# Nanobody variants against a spotted fever group ankyrin repeat family protein

Target sequence, possibly a single domain: MEEQEKQQQNLKLDELKYNQLILVIKESQEEEAENLVKELNGDTLNKIDDNGDTALTYAASKSLSKVCMQLIPLMSAPAINTITKTYGTIALTCAAWKG

Starting nanobody (VHH): QVQLVESGGGLVQPGGSLRLSCVASGFTFSPNVVSAMGWFRQAPGKEREGLSRIFLDGGGGTSYSDSVKGRFTISRDNAKNTVYLQMNSLKPEDTAVYYCARKELRGGSGTLTTYWGQGTQVTVSS

Modelled complex:
């Protein structure tokens, strides 16, 4: 009982941090987005929303190359392939960025 | 019917302090909406500049621009639907109209919406 309640609280906190990450990405706040990515796990970062978008597709659409390079090694192949299928040109641009 | 109302502006001498308040009304809580509030300013002849932001959800994460970091502090009182900006060590270059803003994001898929207050004048002068 107590362990299940702690797990539910952690899941809600991860969802909150994920949505905060998306907000700062949409605001083009790259450094703050980098800090929030460090607080999230790969399972949370693999979320594909109702638009078919991920944290990676949002970061790519804002040209946040450092955030893209940070996200790619943390995400699963299906989540990365979503950006390739929907935003192939954007994903290629972010993946080619050297900094 | 949503509204943001700033108060606490005025005339202050260099080195002085002011505390701005922004009261939010008409906003409804939704568990799927991430909300943040913050402060911007616009000096005569300059573009509007972002100063500070606080998340209204979670632990209240904050951020500051380099121009005010260390001198200004943002805080919140969610029970009063109010966000504050404590401004210390004020300089003449802080003279501006200060605006409260609120940003809402309905999940990652929703539109980021920004609401603005009317502004309050801060003048730092001898």
């Amino acid at each position: 009982m107590e362990e299940q309640e702690k797990q539910q609280q952690n899941l809600k906190l991860d969802e909150l941090k994920y949505n905060q990450l998306i907000l700062v990405i949409k605001e083009s706040q790259e450094e703050e987005a980098e800090n929030l990515v460090k607080e999230l796990n790969g399972d949370t970062l693999n979320k594909i929303d109702d638009n078919g978008d991920t944290a990676l597709t949002y970061a790519a659409s804002k040209s946040l190359s450092k955030v893209c390079m940070q996200l790619i090694p943390l995400m699963s192949a299906p989540a990365i392939n979503t950006i390739t299928k929907t935003y192939g040109t954007i994903a290629l641009t972010c993946a080619a960025w050297k900094g | 019917q949503v509204q943001l109302v700033e108060s606490g502006g005025g005339l202050v001498q260099p080195g002085g302090s002011l505390r701005l308040s922004c009261v939010a009304s008409g906003f409804t809580f939704s568990p799927n909406v991430v909300s943040a509030m913050g402060w911007f300013r616009q000096a005569p002849g300059k573009e509007r500049e972002g100063l500070s932001r606080i998340f209204l959800d979670g632990g209240g994460g904050t951020s500051y621009s380099d121009s005010v970091k260390g001198r200004f502090t943002i805080s919140r009182d969610n029970a009063k639907n109010t966000v504050y900006l404590q401004m210390n060590s004020l300089k003449p270059e802080d003279t501006a109209v200060y605006y409260c803003a609120r940003k809402e994001l309905r999940g990652g898929s929703g539109t980021l919406t920004t609401y603005w207050g009317q502004g309050t004048q801060v003048t730092v002068s001898s």

The site spanned a helical face of the target and neighbouring loops. Binder Phe55, Leu105 and Leu112 gathered around target Leu23, while binder Arg53 and Lys103 formed salt bridges with target Glu32 and Glu27, respectively. Binder residues 108 to 110 reached target Lys26, Asn51 and Tyr58 through backbone hydrogen bonds.

All structures and effects on binding described here were computed, not measured. Numbering is sequential along each chain rather than following an antibody scheme. Each round's substitutions were made in the binder, starting from the best design so far.

## Round 1

Changing glycine 61 to threonine and glycine 108 to glutamate ranked far better, and both substitutions were kept. Position 61, in CDR2, had no steady target contact before or after. In CDR3, position 108 traded backbone hydrogen bonds with target Lys26 and Tyr58 for a backbone-to-backbone bond with target Asp50. Binder Leu105 gained packing against target Asn19, and binder Ser109 a backbone bond to target Tyr58. The loop may have settled more favorably, though neither substitution was tested alone.

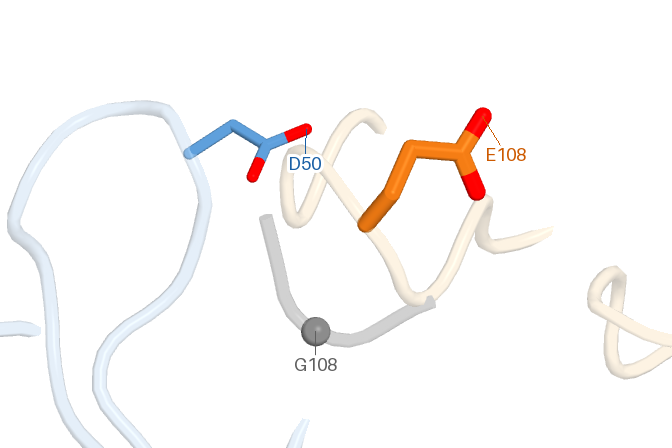
Glycine 108 to glutamate near target Asp50, with the old binder laid onto the new pose (old residue gray, new orange, target blue). These views use one predicted model apiece and draw its polar contacts as dashes; some don't hold up in repeat predictions, and the text doesn't count them.

## Round 2

Lysine 103 to arginine, in CDR3, ranked higher and was carried forward. The salt bridge with target Glu27 remained, although packing against it was lost. Arginine's broad guanidinium group may pair better with that carboxylate.

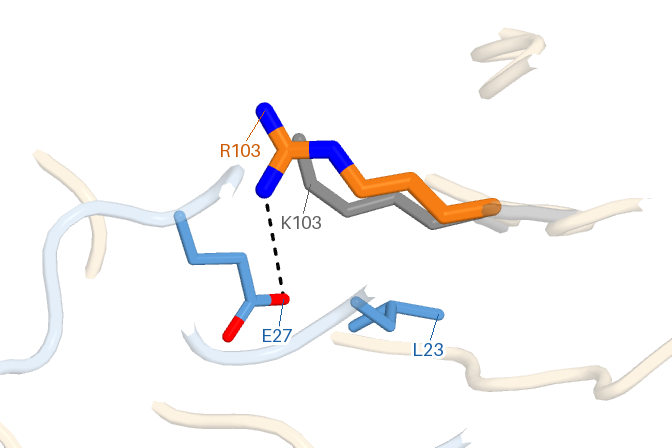
Lysine 103 to arginine beside target Leu23 and Glu27.

## Round 3

Aspartate 57 to asparagine, in CDR2, was expected to reduce affinity. The residue still lay against target Leu16 and added a backbone hydrogen bond to target Gln20, but binder Leu105 lost its packing with target Asn19. That loss, or the missing charge, may have outweighed the added bond.

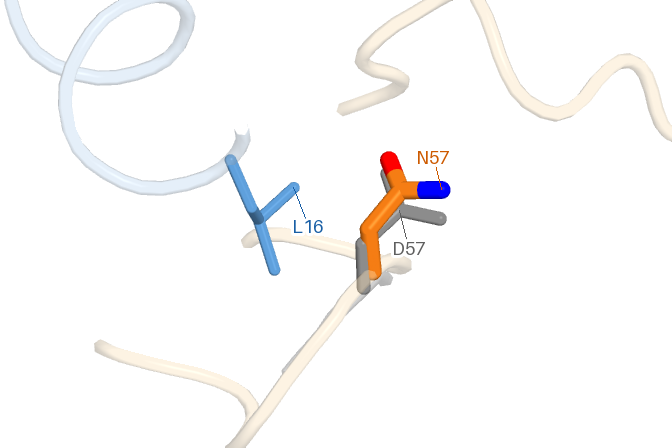
Aspartate 57 to asparagine beside target Leu16.

## Round 4

Valine 34 to serine, in CDR1, ranked far lower. Valine had rested against target Asn19 and Gln20, and the variant could not be placed reliably. A small polar side chain probably filled this space poorly.

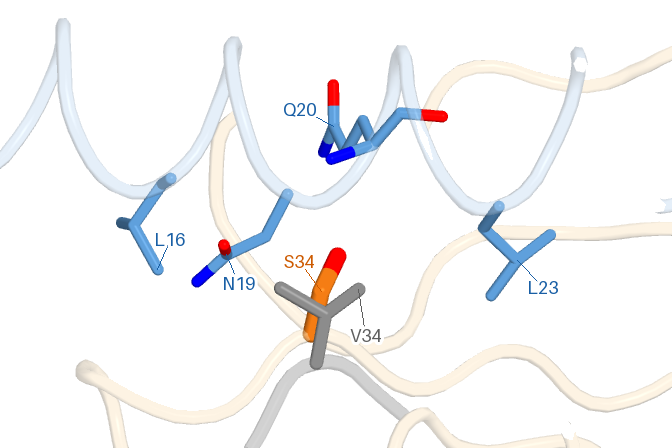
Valine 34 to serine among target Leu16, Asn19, Gln20 and Leu23.

## Round 5

Changing arginine 53 to histidine, in CDR2, ranked far worse. Arginine had lain against target Glu27 and formed salt bridges with both it and target Glu32. No dependable binding mode emerged for histidine, which is shorter, mostly uncharged and presumably unable to span the pair.

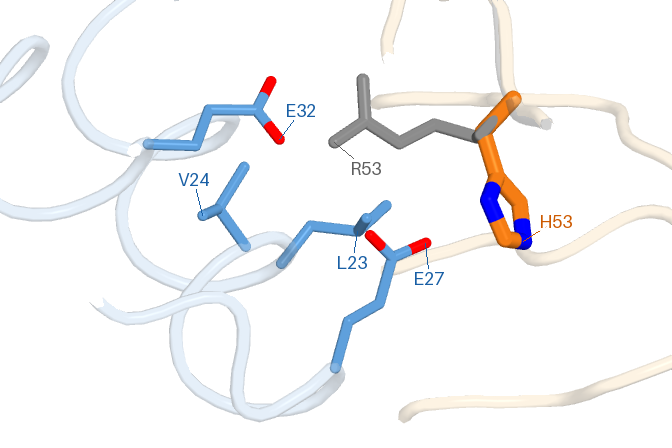
Arginine 53 to histidine, laid onto the earlier pose, near target Glu27 and Glu32.

## Round 6

Together, arginine 53 to glutamine and glycine 110 to arginine ranked far lower. The model gave no trustworthy arrangement. Glutamine removed the charge facing target Glu27 and Glu32, while arginine added bulk and positive charge where CDR3 had made a backbone bond to target Lys26. Either could have been responsible.

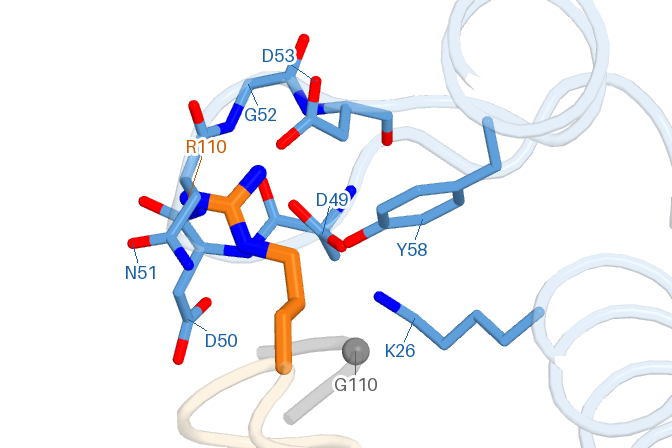
Glycine 110 to arginine, laid onto the earlier pose, near target Lys26, Asn51 and Tyr58.

## Round 7

Phenylalanine 55 to glutamine with glycine 110 to histidine was expected to reduce affinity greatly. The CDR2 ring had covered target Gln20, Leu23 and Val24, and the variant's placement was uncertain. A polar amide likely suited that largely hydrophobic patch poorly, but histidine might also have disturbed the backbone bond to target Lys26.

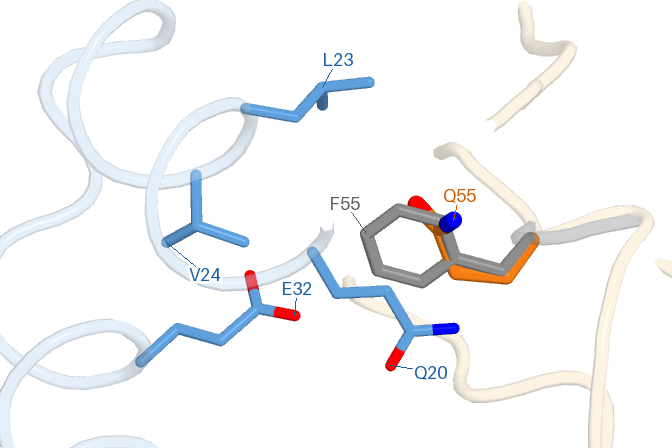
Phenylalanine 55 to glutamine, laid onto the earlier pose, near target Gln20, Leu23 and Val24.

## Round 8

Pairing phenylalanine 55 to leucine with serine 109 to lysine ranked far worse. No convincing complex was predicted. Leucine offered less surface to target Leu23 and Val24, and lysine may have upset the backbone bonds from position 109 to target Asn51 and Tyr58. Their effects could not be separated.

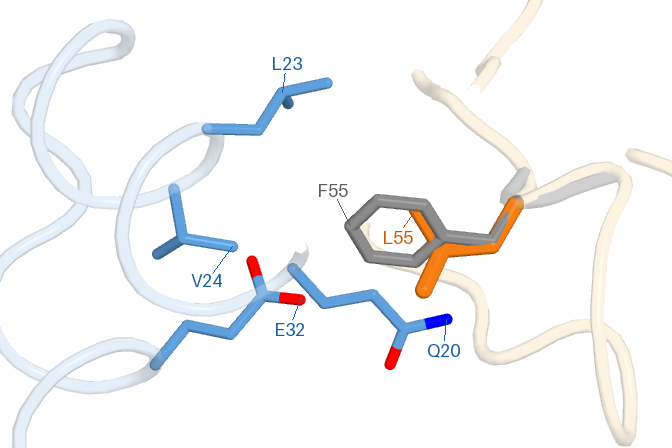
Phenylalanine 55 to leucine, laid onto the earlier pose, near target Gln20, Leu23 and Val24.

## Round 9

Aspartate 57 to threonine plus arginine 103 to leucine ranked lower. Thr57 only grazed target Leu16 and Gln20, where aspartate had packed against Leu16. Leu103 gave up the salt bridge and merely brushed target Leu23 and Glu27. Binder Val34 also lost its packing with target Gln20, suggesting a generally looser fit.

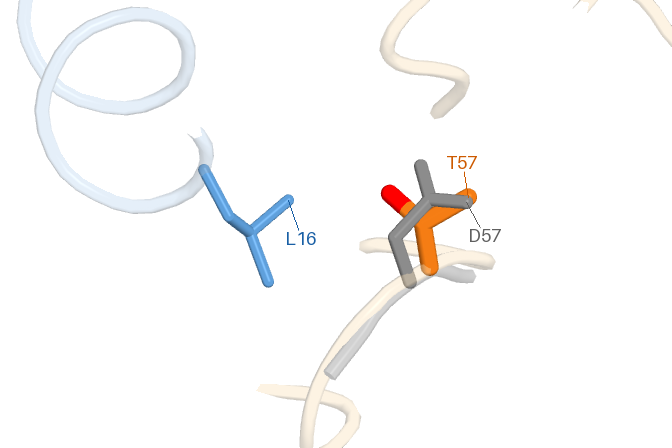
Aspartate 57 to threonine beside target Leu16.

## Round 10

Changing arginine 53 to lysine and glycine 110 to glutamine ranked worse. Lysine preserved the salt bridges with target Glu27 and Glu32. Gln110 kept the bond to target Lys26 and added packing against target Ile22 and Tyr58, as binder Arg103 did against target Glu27. However, binder Gly107, Glu108 and Ser109 lost backbone bonds to target Lys47, Asp50 and Tyr58, respectively. A side chain at 110 may have displaced the loop, though lysine could also have contributed.

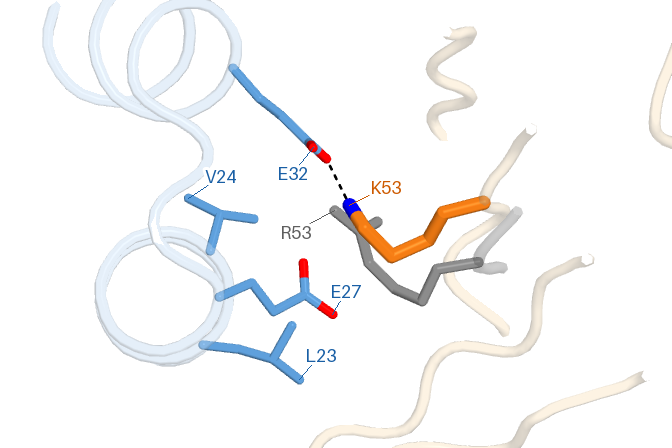
Arginine 53 to lysine near target Glu27 and Glu32.

## Round 11

Glycine 107 to aspartate with serine 109 to aspartate ranked far lower. These CDR3 positions had made backbone bonds to target Lys47 (from 107) and target Asn51 and Tyr58 (from 109). The variant had no reliable pose to show which substitution mattered.

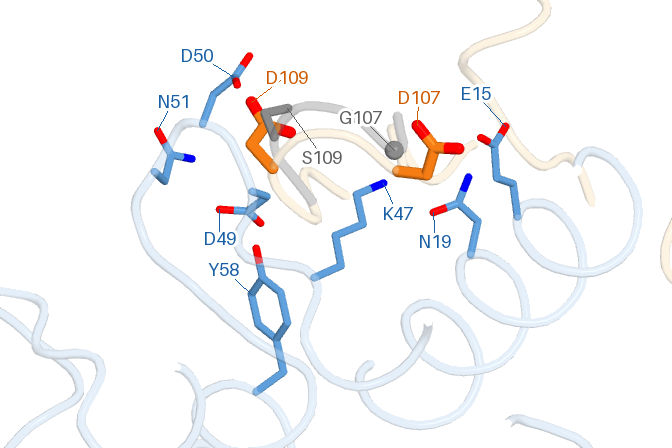
Glycine 107 and serine 109 to aspartate, laid onto the earlier pose, near target Lys47, Asn51 and Tyr58.

## Round 12

Serine 109 to asparagine and leucine 112 to glutamate were together expected to reduce affinity sharply. Asn109 retained the backbone bonds to target Asn51 and Tyr58. Position 112, also in CDR3, lost its packing with target Lys26 but stayed against target Leu23, which binder Arg103 now contacted too. A charge against that hydrophobic residue was a plausible, unisolated cause.

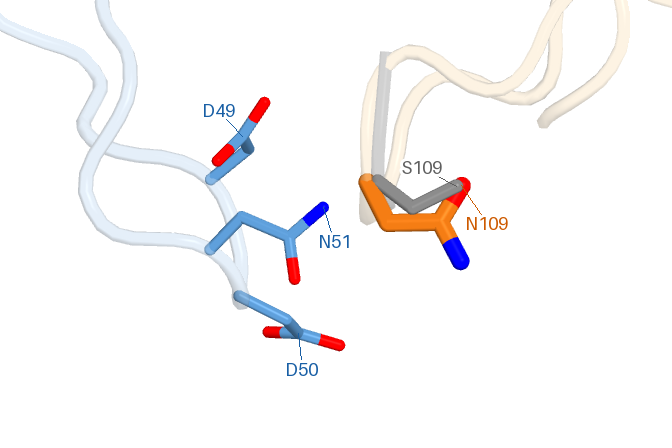
Serine 109 to asparagine beside target Asp49, Asp50 and Asn51.

## Round 13

On its own, glycine 107 to aspartate ranked far worse. Glycine had made the backbone bond to target Lys47, and the variant found no well-defined position. This substitution was enough to account for round 11, perhaps because the loop needed glycine's flexibility or small size.

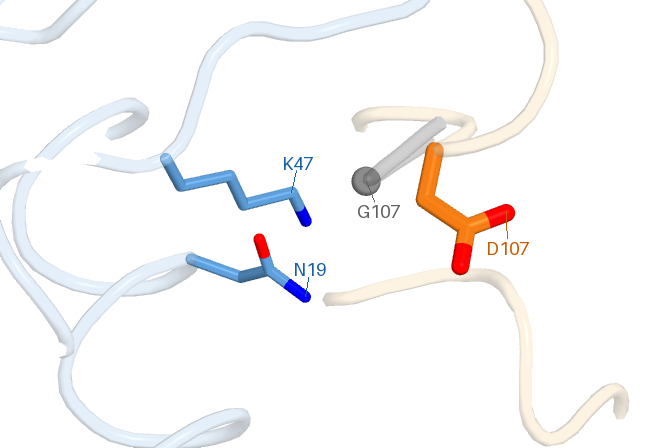
Glycine 107 to aspartate, laid onto the earlier pose, near target Asn19 and Lys47.

## Round 14

Valine 34 to phenylalanine ranked far lower. The predicted complex was unreliable, and the ring may have been too large for valine's place against target Asn19 and Gln20. With round 4, this suggested a preference for a compact hydrophobic residue.

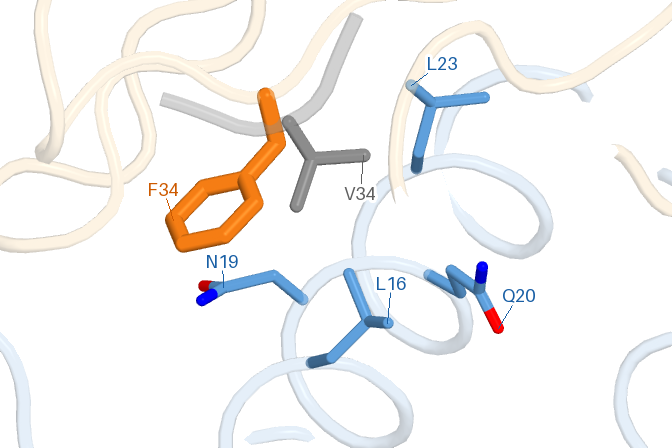
Valine 34 to phenylalanine among target Leu16, Asn19, Gln20 and Leu23.

## Round 15

Switching arginine 103 to asparagine ranked far worse. The variant could not be positioned with confidence, and a short neutral amide could not replace the salt bridge to target Glu27. The variants at 103 were all consistent with a need for length and positive charge.

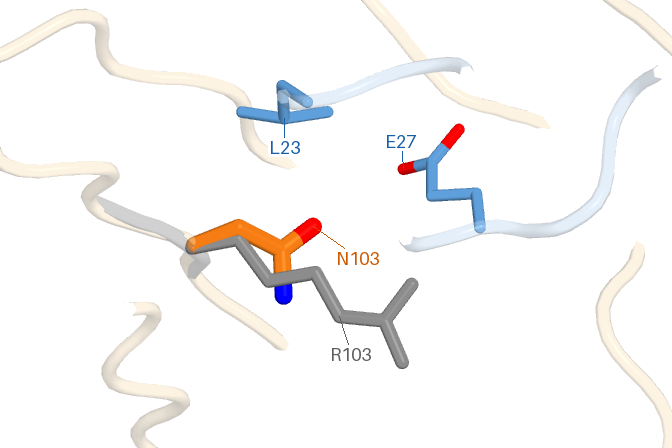
Arginine 103 to asparagine, laid onto the earlier pose, near target Leu23 and Glu27.

## Round 16

On its own, serine 109 to aspartate was expected to enhance affinity, giving a new best design so far. The backbone bonds to target Asn51 and Tyr58 were unchanged, so the contacts did not explain the gain. In round 11, the substitution at binder position 107 had apparently masked it.

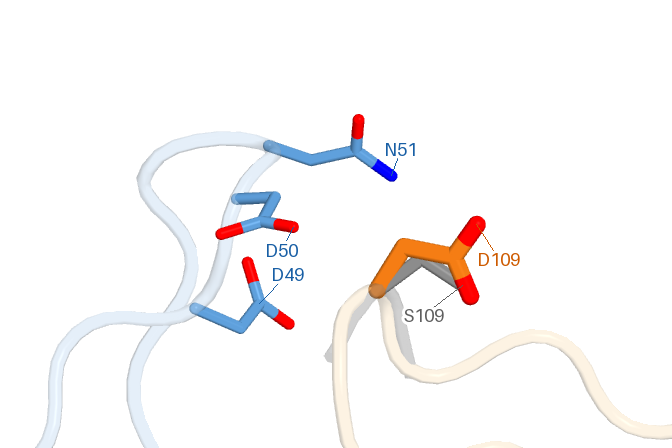
Serine 109 to aspartate beside target Asp49, Asp50 and Asn51.

## Round 17

Leucine 105 to phenylalanine, in CDR3, ranked far lower. Like leucine, the ring sat against target Asn19, Ile22, Leu23 and Lys26. However, backbone bonds from binder Gly107 to target Lys47 and from binder Asp109 to target Tyr58 disappeared, suggesting that the extra bulk shifted the loop.

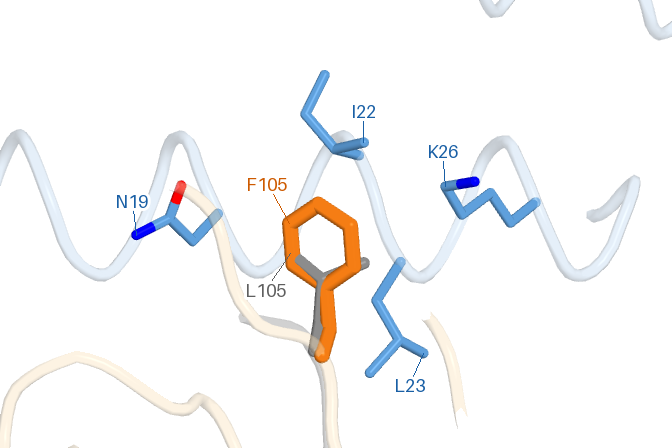
Leucine 105 to phenylalanine among target Asn19, Ile22, Leu23 and Lys26.

## The best design and what the target favored

The round 16 design, carrying Thr61, Arg103, Glu108 and Asp109, was best overall. It ranked far better than the start, with a moderately confident predicted interface.

Final sequence: QVQLVESGGGLVQPGGSLRLSCVASGFTFSPNVVSAMGWFRQAPGKEREGLSRIFLDGGGTTSYSDSVKGRFTISRDNAKNTVYLQMNSLKPEDTAVYYCARRELRGEDGTLTTYWGQGTQVTVSS

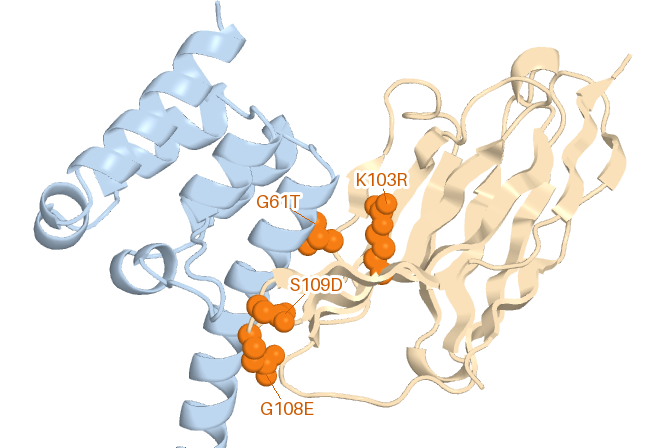
The final complex, with the target pale blue, the binder pale orange and side chains that differ from the start as orange spheres.

The predictions favored closely fitted hydrophobic side chains along the target helix around Leu23: a compact valine at binder position 34, phenylalanine at 55, and leucines at 105 and 112, with aspartate at 57 beside target Leu16. They favored binder arginines at 53 and 103 for the acidic patch formed by target Glu27 and Glu32. In CDR3, Gly107, Glu108, Asp109 and Gly110 carried backbone bonds to target Lys47, Asp50, Asn51, Tyr58 and Lys26. The preferences at binder positions 55, 108, 110 and 112 rested only on paired substitutions.

The predictions argued against removing the binder's positive charge at 53 or 103, placing aromatic rings at 34 or 105, shrinking 34 to serine, or replacing the glycines at 107 and 110. Variants that lost backbone bonds from this CDR3 arrangement ranked lower even when their packing was preserved or extended.